# Tuning a minibinder against phenylalanine–tRNA ligase subunit alpha

The starting design is an 84-residue helical minibinder that lays its second helix along a sequence from *Hymenobacter* phenylalanine–tRNA ligase subunit alpha.

Target: MAEEAKERTLLQRVLDTLPRNHTVLKDAQQALAAKGTEVTRGALYEVIKGRSKKPELMEAILDAAEATKARTAALEARAQKLADQ

Starting binder: MSKKIVKKRRKKVEKALAQGPNEQEEIEIMVYLGNIVDDQREELLKTEEGAALASELDSILEGAESAKEASNKFFDAMEEYLNQ

This is the structural model for those sequences.
């Protein structure tokens, strides 16, 4: 079908593993700004799609995704402890 | 790509934007727009006018601050090109 997605990039696949309400791009943009790198959201989308190769942006996206997974895991562990009490 | 197809695709994206997309849904919109220009690139590059459109669309997608901004500028540029 002409509108079926082309092969998803590694970054798209990573983002697919996150909660639907994640804020990874906002988080990455903020982390980059803290380092003095101002990027548009469009620039991040282009890296995620694979239309642009910018290692610093890719690293920021991956770092934000890892932090999101860590927060989710920590919350689940906390909830498990409370439920077991 | 025909004016009719461009307007149909524009309405599809506008419908998605009206639903208040979260970040993941905005990513999917931006991927869709990128696929449109990528699918048309070979044909566009056959003329100076088409090459200018392809370059403009790439710049719009990279420079936008939101999927809404990208979509509005993307389809405005495509429609202007098709009207000349």
């Amino acid at each position: 079908m002409a509108e079926e997605a082309k092969e998803r990039t590694l970054l798209q696949r990573v983002l697919d593993t996150l909660p639907r309400n994640h804020t990874v791009l906002k988080d990455a943009q903020q982390a980059l700004a803290a380092k003095g790198t101002e990027v548009t959201r469009g620039a991040l989308y282009e890296v995620i799609k694979g239309r642009s190769k910018k290692p610093e942006l890719m690293e920021a996206i991956l770092d934000a995704a890892e932090a999101t997974k860590a927060r989710t895991a920590a919350l689940e562990a906390r909830a498990q402890k409370l439920a077991d009490q | 790509m025909s004016k009719k197809i461009v307007k149909k695709r524009r309405k599809k994206v506008e419908k998605a934007l009206a639903q208040g997309p979260n970040e993941q849904e905005e990513i999917e919109i931006m991927v869709y727009l990128g696929n449109i220009v990528d699918d048309q690139r070979e044909e566009l590059l056959k003329t100076e006018e088409g090459a200018a459109l392809a370059s403009e669309l790439d710049s719009i997608l990279e420079g936008a601050e939101s999927a809404k901004e990208a979509s509005n500028k993307f389809f405005d540029a495509m429609e202007e090109y098709l009207n000349q």

On helix 2, binder I27 and M30 meet a hydrophobic patch around target Y45, flanked by hydrogen bonds and salt bridges. Helix 3 and the following loop hold the backbone of target G42 and A43. Every structure and effect here is predicted, and none comes from measurement.

## 1. What does N22R do in the loop before helix 2?

It is predicted to be neutral. Binder N22 hydrogen-bonds to the backbone of target R20, whereas arginine rests against target N21, apparently an even trade. The starting design remains the running best.

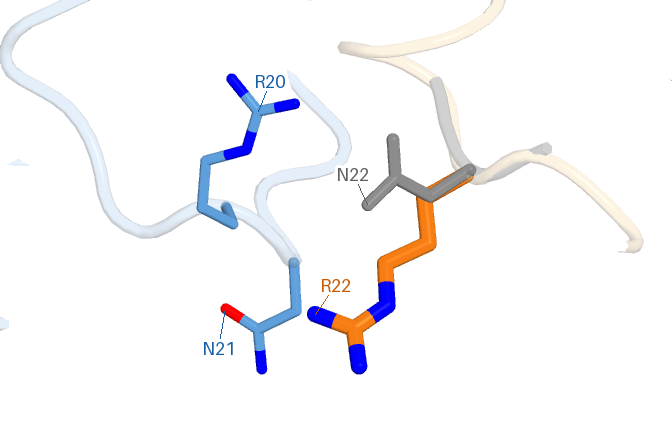
N22R near target R20 and N21, with the old side chain gray, the new one orange and target residues blue. Here and below, any dashes link polar atoms that lie close in one sampled model; the text goes by what most predictions agree on, which may be fewer bonds.

## 2. How does E28Q/E65R fare?

Predicted affinity hardly changes, so neither swap is kept. On helix 2, binder Q28 removes a negative charge near target D16 and only grazes target M1. Loop position 65 gives up target T40 for a glancing contact with target R41. Gains and losses may cancel.

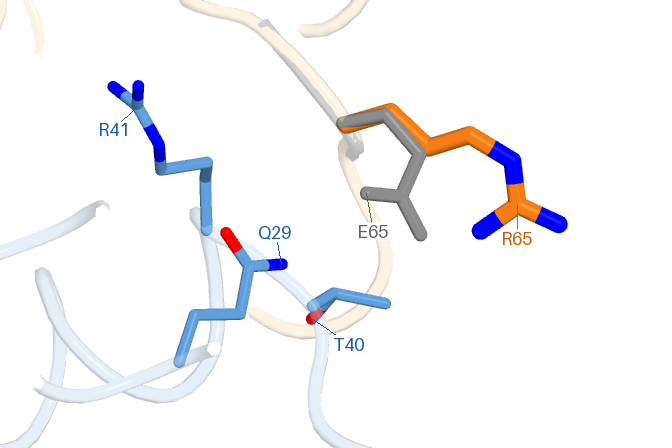
E65R with target Q29, T40 and R41.

## 3. What follows from Q24L/E25K, early in helix 2?

The pair is expected to hurt and is dropped. Leucine still touches target R20 but cannot reproduce the hydrogen bonds from binder Q24 to target D16 and H22. Binder K25 loses a faint contact with target R20, which may repel it. Either swap could be responsible.

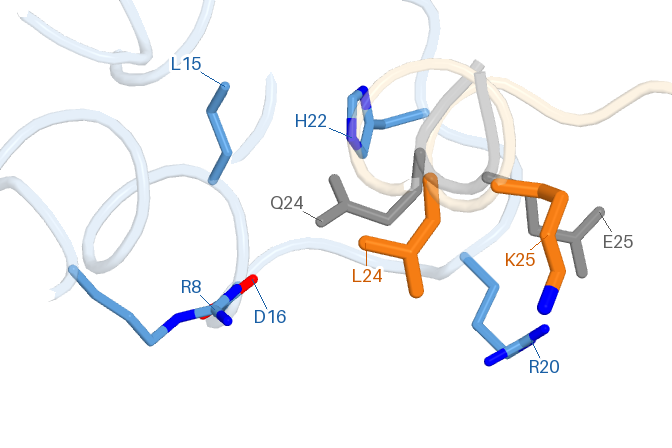
Q24L/E25K with target R8, L15, D16, R20 and H22.

## 4. How does the loop respond to N22P?

The predicted effect is negligible, and the running best stands. Proline leans on target R20 instead of hydrogen-bonding to its backbone, while binder E26 gains a salt bridge to target R41. As with N22R, the hydrogen bond seems replaceable.

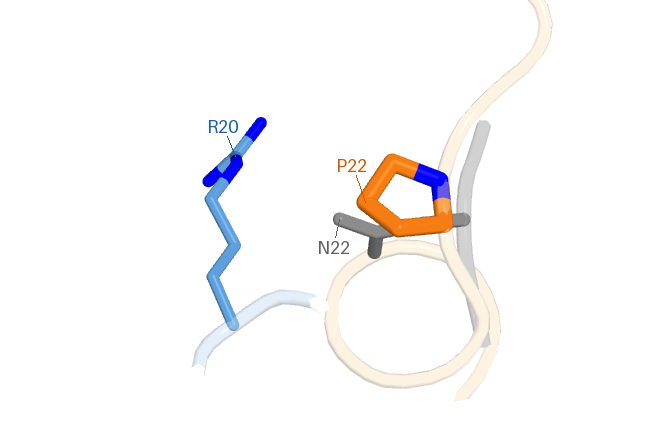
N22P beside target R20.

## 5. What happens with K12Y/I27W?

Predicted affinity decreases sharply, and the mutant is discarded. It has no reliable placement on the target. Previously, binder K12 on helix 1 paired with target E3, and binder I27 nestled against target L25, Y45 and I48. Tryptophan may be too bulky there, though the swaps are not tested separately.

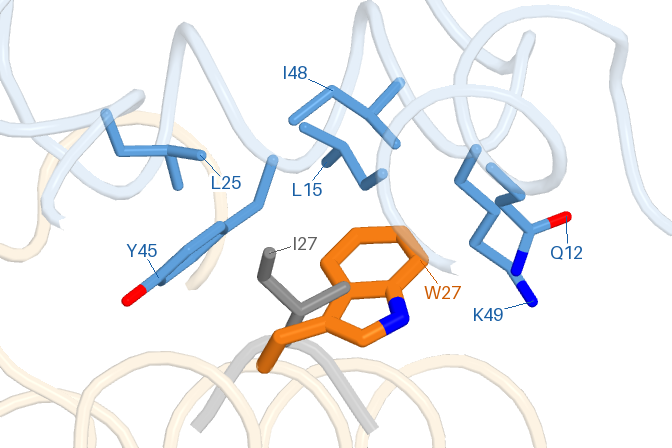
I27W with target Q12, L15, L25, Y45, I48 and K49.

## 6. What is the effect of V31N/E65H?

The pair is predicted to be beneficial, making this mutant the running best. Midway along helix 2, binder N31 keeps valine's contact with target K49 and adds a hydrogen bond to target Q12. Binder H65 touches target T40, as glutamate did. The new bond is a plausible cause, but its contribution is not isolated.

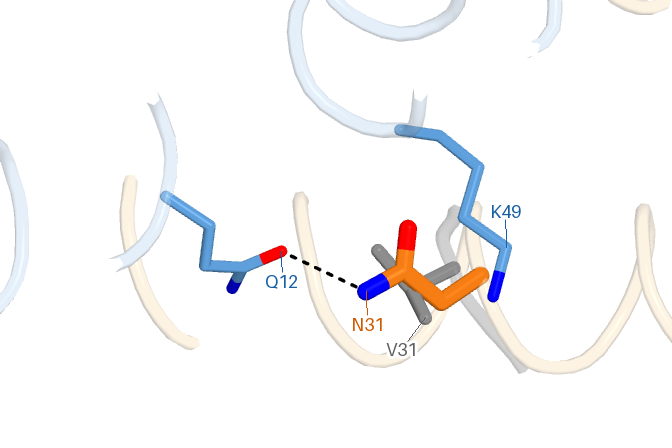
V31N with target Q12 and K49.

## 7. How does helix 2 respond to E26P?

The predicted effect is strongly negative, so glutamate stays. Binder E26 forms a salt bridge with target R41 and a hydrogen bond with target Y45. Proline can supply neither and may distort the helix, which could explain why no dependable binding arrangement emerges.

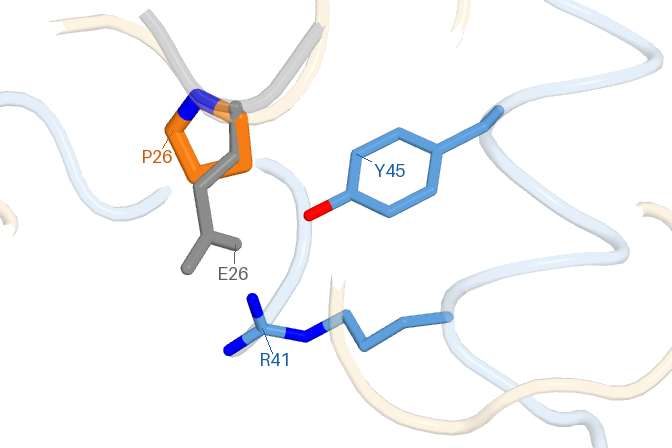
E26P overlaid on the earlier design's pose, with target R41 and Y45.

## 8. What does binder R41W do, late in helix 2?

It is expected to hurt badly and is not kept. Binder R41 lies near the like-charged target R51, so replacing it might seem attractive, yet the mutant cannot be placed with confidence. The contacts do not explain this result.

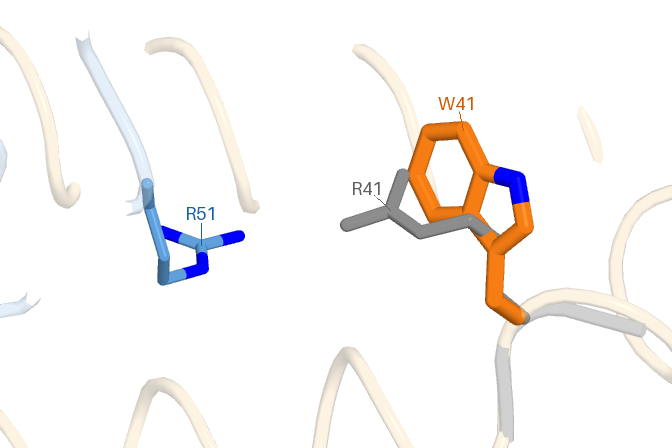
R41W overlaid on the earlier design's pose, with target R51.

## 9. How does A67P fare on helix 4?

Predicted affinity increases, and the swap joins the running best. Alanine has no lasting contact, whereas binder P67 lies against target Y45. Proline rings often sit well on aromatic rings, and near a helix's beginning proline usually causes little disruption.

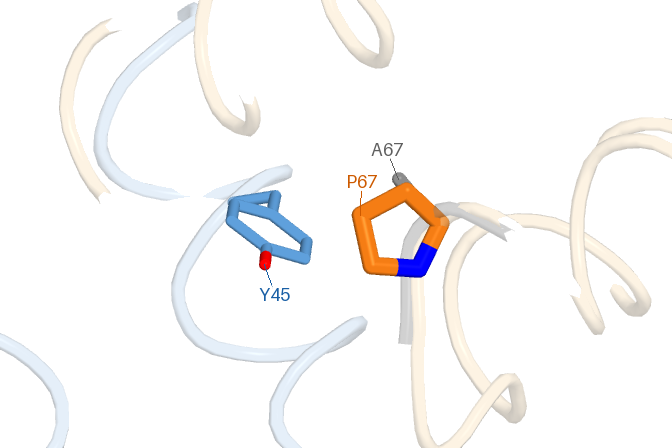
A67P beside target Y45.

## 10. What follows from D58I on helix 3?

The swap is predicted to be deleterious and is dropped. Isoleucine still touches target R51, but the salt bridge from binder D58 is gone. Nonpolar contact appears to be a poor substitute for charge pairing here.

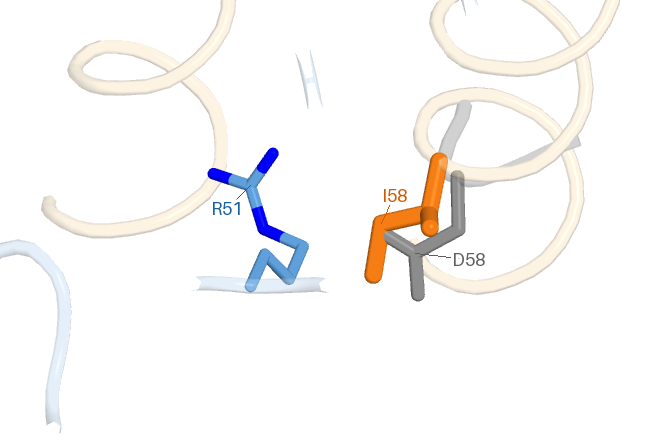
D58I beside target R51.

## 11. What does G63D do at the end of helix 3?

Predicted affinity stays about level, leaving the running best unchanged. Glycine and aspartate both merely brush target T40, so the added charge seems to find no partner.

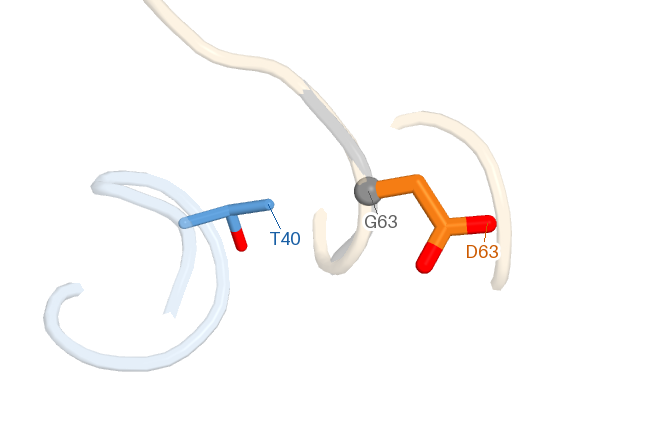
G63D beside target T40.

## 12. What happens with binder R41E/E62K?

The predicted effect is negative, and neither swap is kept. Binder E41 forms no lasting contact, even with target R51. On helix 3, binder K62 preserves the backbone hydrogen bonds to target T40 and A43 but loses packing against A43 and the salt bridge to target K54. Either charge reversal could contribute.

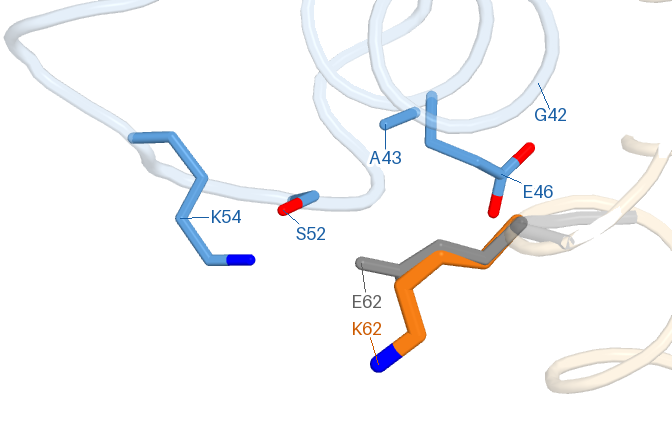
E62K with target G42, A43, E46, S52 and K54.

## 13. How does helix 2 respond to M30F/R41G?

Predicted affinity decreases steeply, so the running best stands. Binder F30 retains target Y45 and also reaches target G42, binder G41 has no steady partner, and the binder shifts on the target. The larger ring may force that shift, or glycine may loosen the helix.

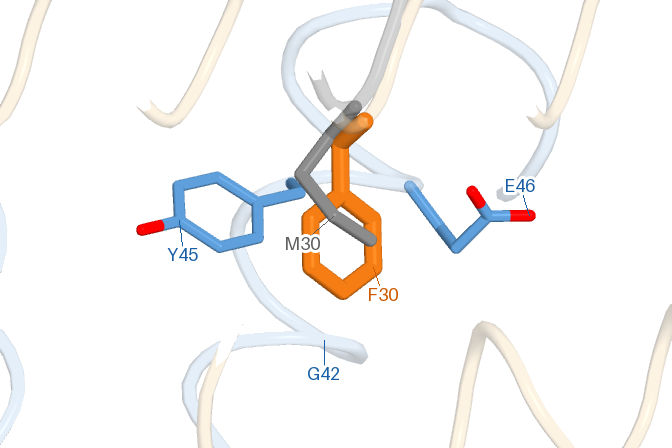
M30F with target G42, Y45 and E46.

## 14. What is the effect of I27Q/Y32G on helix 2?

This mutant is predicted to be highly deleterious and is discarded. Binder Q27 still meets target Y45 and I48, even hydrogen-bonding to the Y45 backbone, but loses target L25. Binder G32 gives up tyrosine's contact with target M1. A polar group in the hydrophobic patch and a mid-helix glycine are both plausible costs.

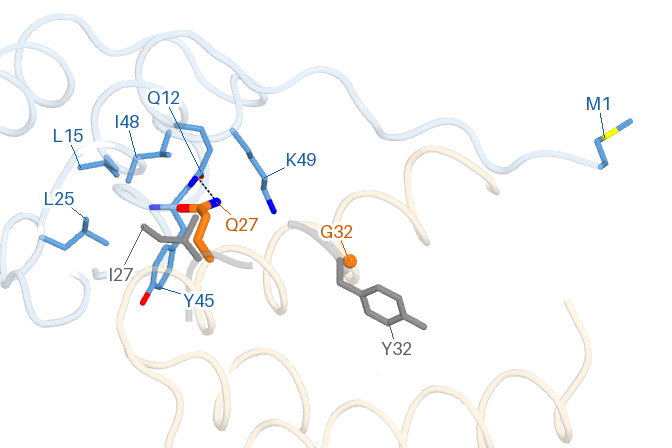
I27Q/Y32G with target M1, Q12, L15, L25, Y45, I48 and K49.

## 15. How does I5A/G34A fare?

The pair is expected to help and is carried forward. On helix 2, binder G34 only skims target R51, whereas alanine settles against target K49 and R51. Its methyl group may fill a gap and steady the helix. Binder position 5, on helix 1, has no lasting contact either way, though an indirect contribution remains possible.

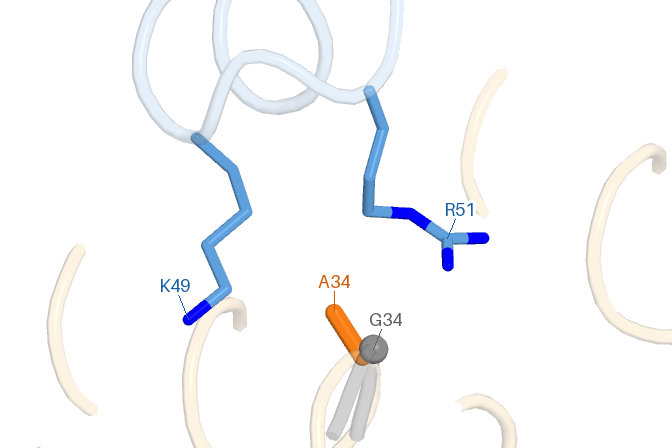
G34A with target K49 and R51.

## 16. What follows from Q24E/N35W on helix 2?

The predicted effect is large and negative, so both swaps are dropped. Binder E24 loses glutamine's hydrogen bonds to target D16 and H22, perhaps because D16 repels it. Binder W35 touches target E3 instead of contacting target K6 and hydrogen-bonding to target K49. The salt bridge from binder D39 to target K6 also disappears.

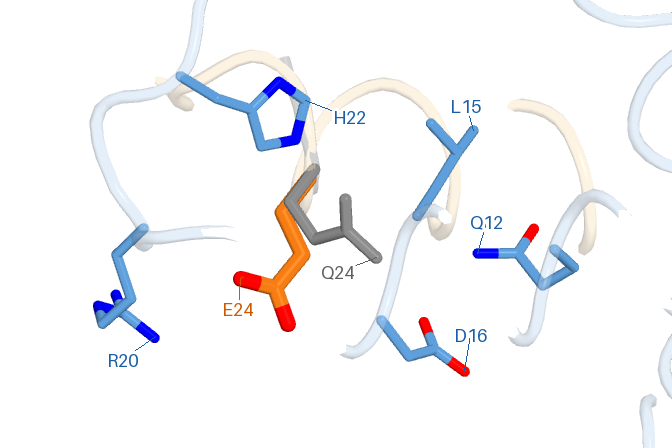
Q24E with target Q12, L15, D16, R20 and H22.

## 17. What does N31E do midway along helix 2?

It is expected to hurt, so asparagine stays. Binder E31 keeps the hydrogen bond to target Q12, touches target K49 and gains a salt bridge to target R8. However, binder E28 loses its own bridge to R8, and binder Q24 its bond to target D16. The new charge may displace useful interactions.

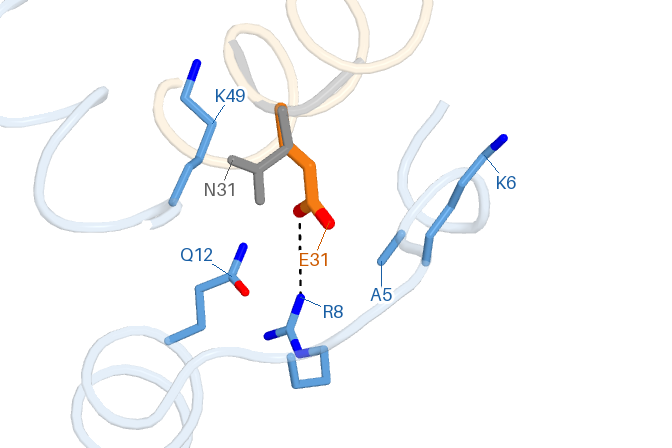
N31E with target A5, K6, R8, Q12 and K49.

## The overall best design

The overall best carries I5A/V31N/G34A/E65H/A67P, from mutants 6, 9 and 15, and is predicted to bind far better than the start.

Final binder: MSKKAVKKRRKKVEKALAQGPNEQEEIEIMNYLANIVDDQREELLKTEEGAALASELDSILEGAHSPKEASNKFFDAMEEYLNQ

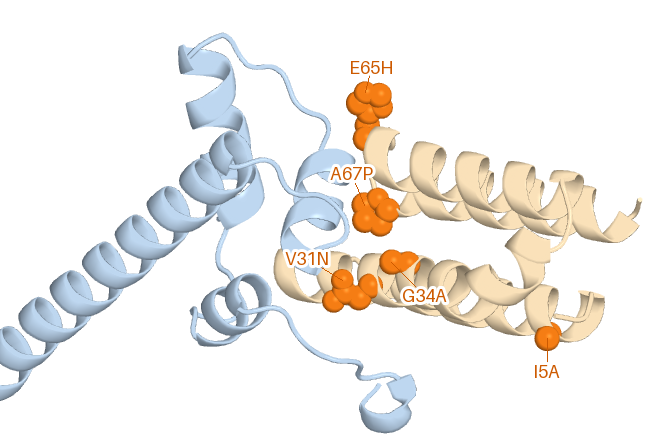
The final complex, with the target pale blue, the binder pale orange and side chains that differ from the start as orange spheres.

## What this target wants from a binder

The predictions favor moderately sized nonpolar side chains around target Y45, supplied by binder I27, M30 and P67, with a small alanine at binder position 34 against target K49 and R51.

Beside that patch, they favor neutral amides: binder Q24 for target D16 and H22, binder N31 for target Q12, and binder N35 for target K49. Acidic residues suit the basic rim, where binder E23 and E26 pair with target R41, binder D38 and D58 with target R51, binder D39 with target K6, and binder E62 with target K54.

Binder position 22 appears tolerant. The predictions disfavor proline at binder position 26, glutamate at 31, tryptophan at 41 and isoleucine at 58. Paired swaps also argue, less directly, against replacing binder Q24 or putting bulky or polar groups at binder position 27. Every mutant lacking binder R41 fares worse, so a nearby like charge alone is a weak reason for a swap.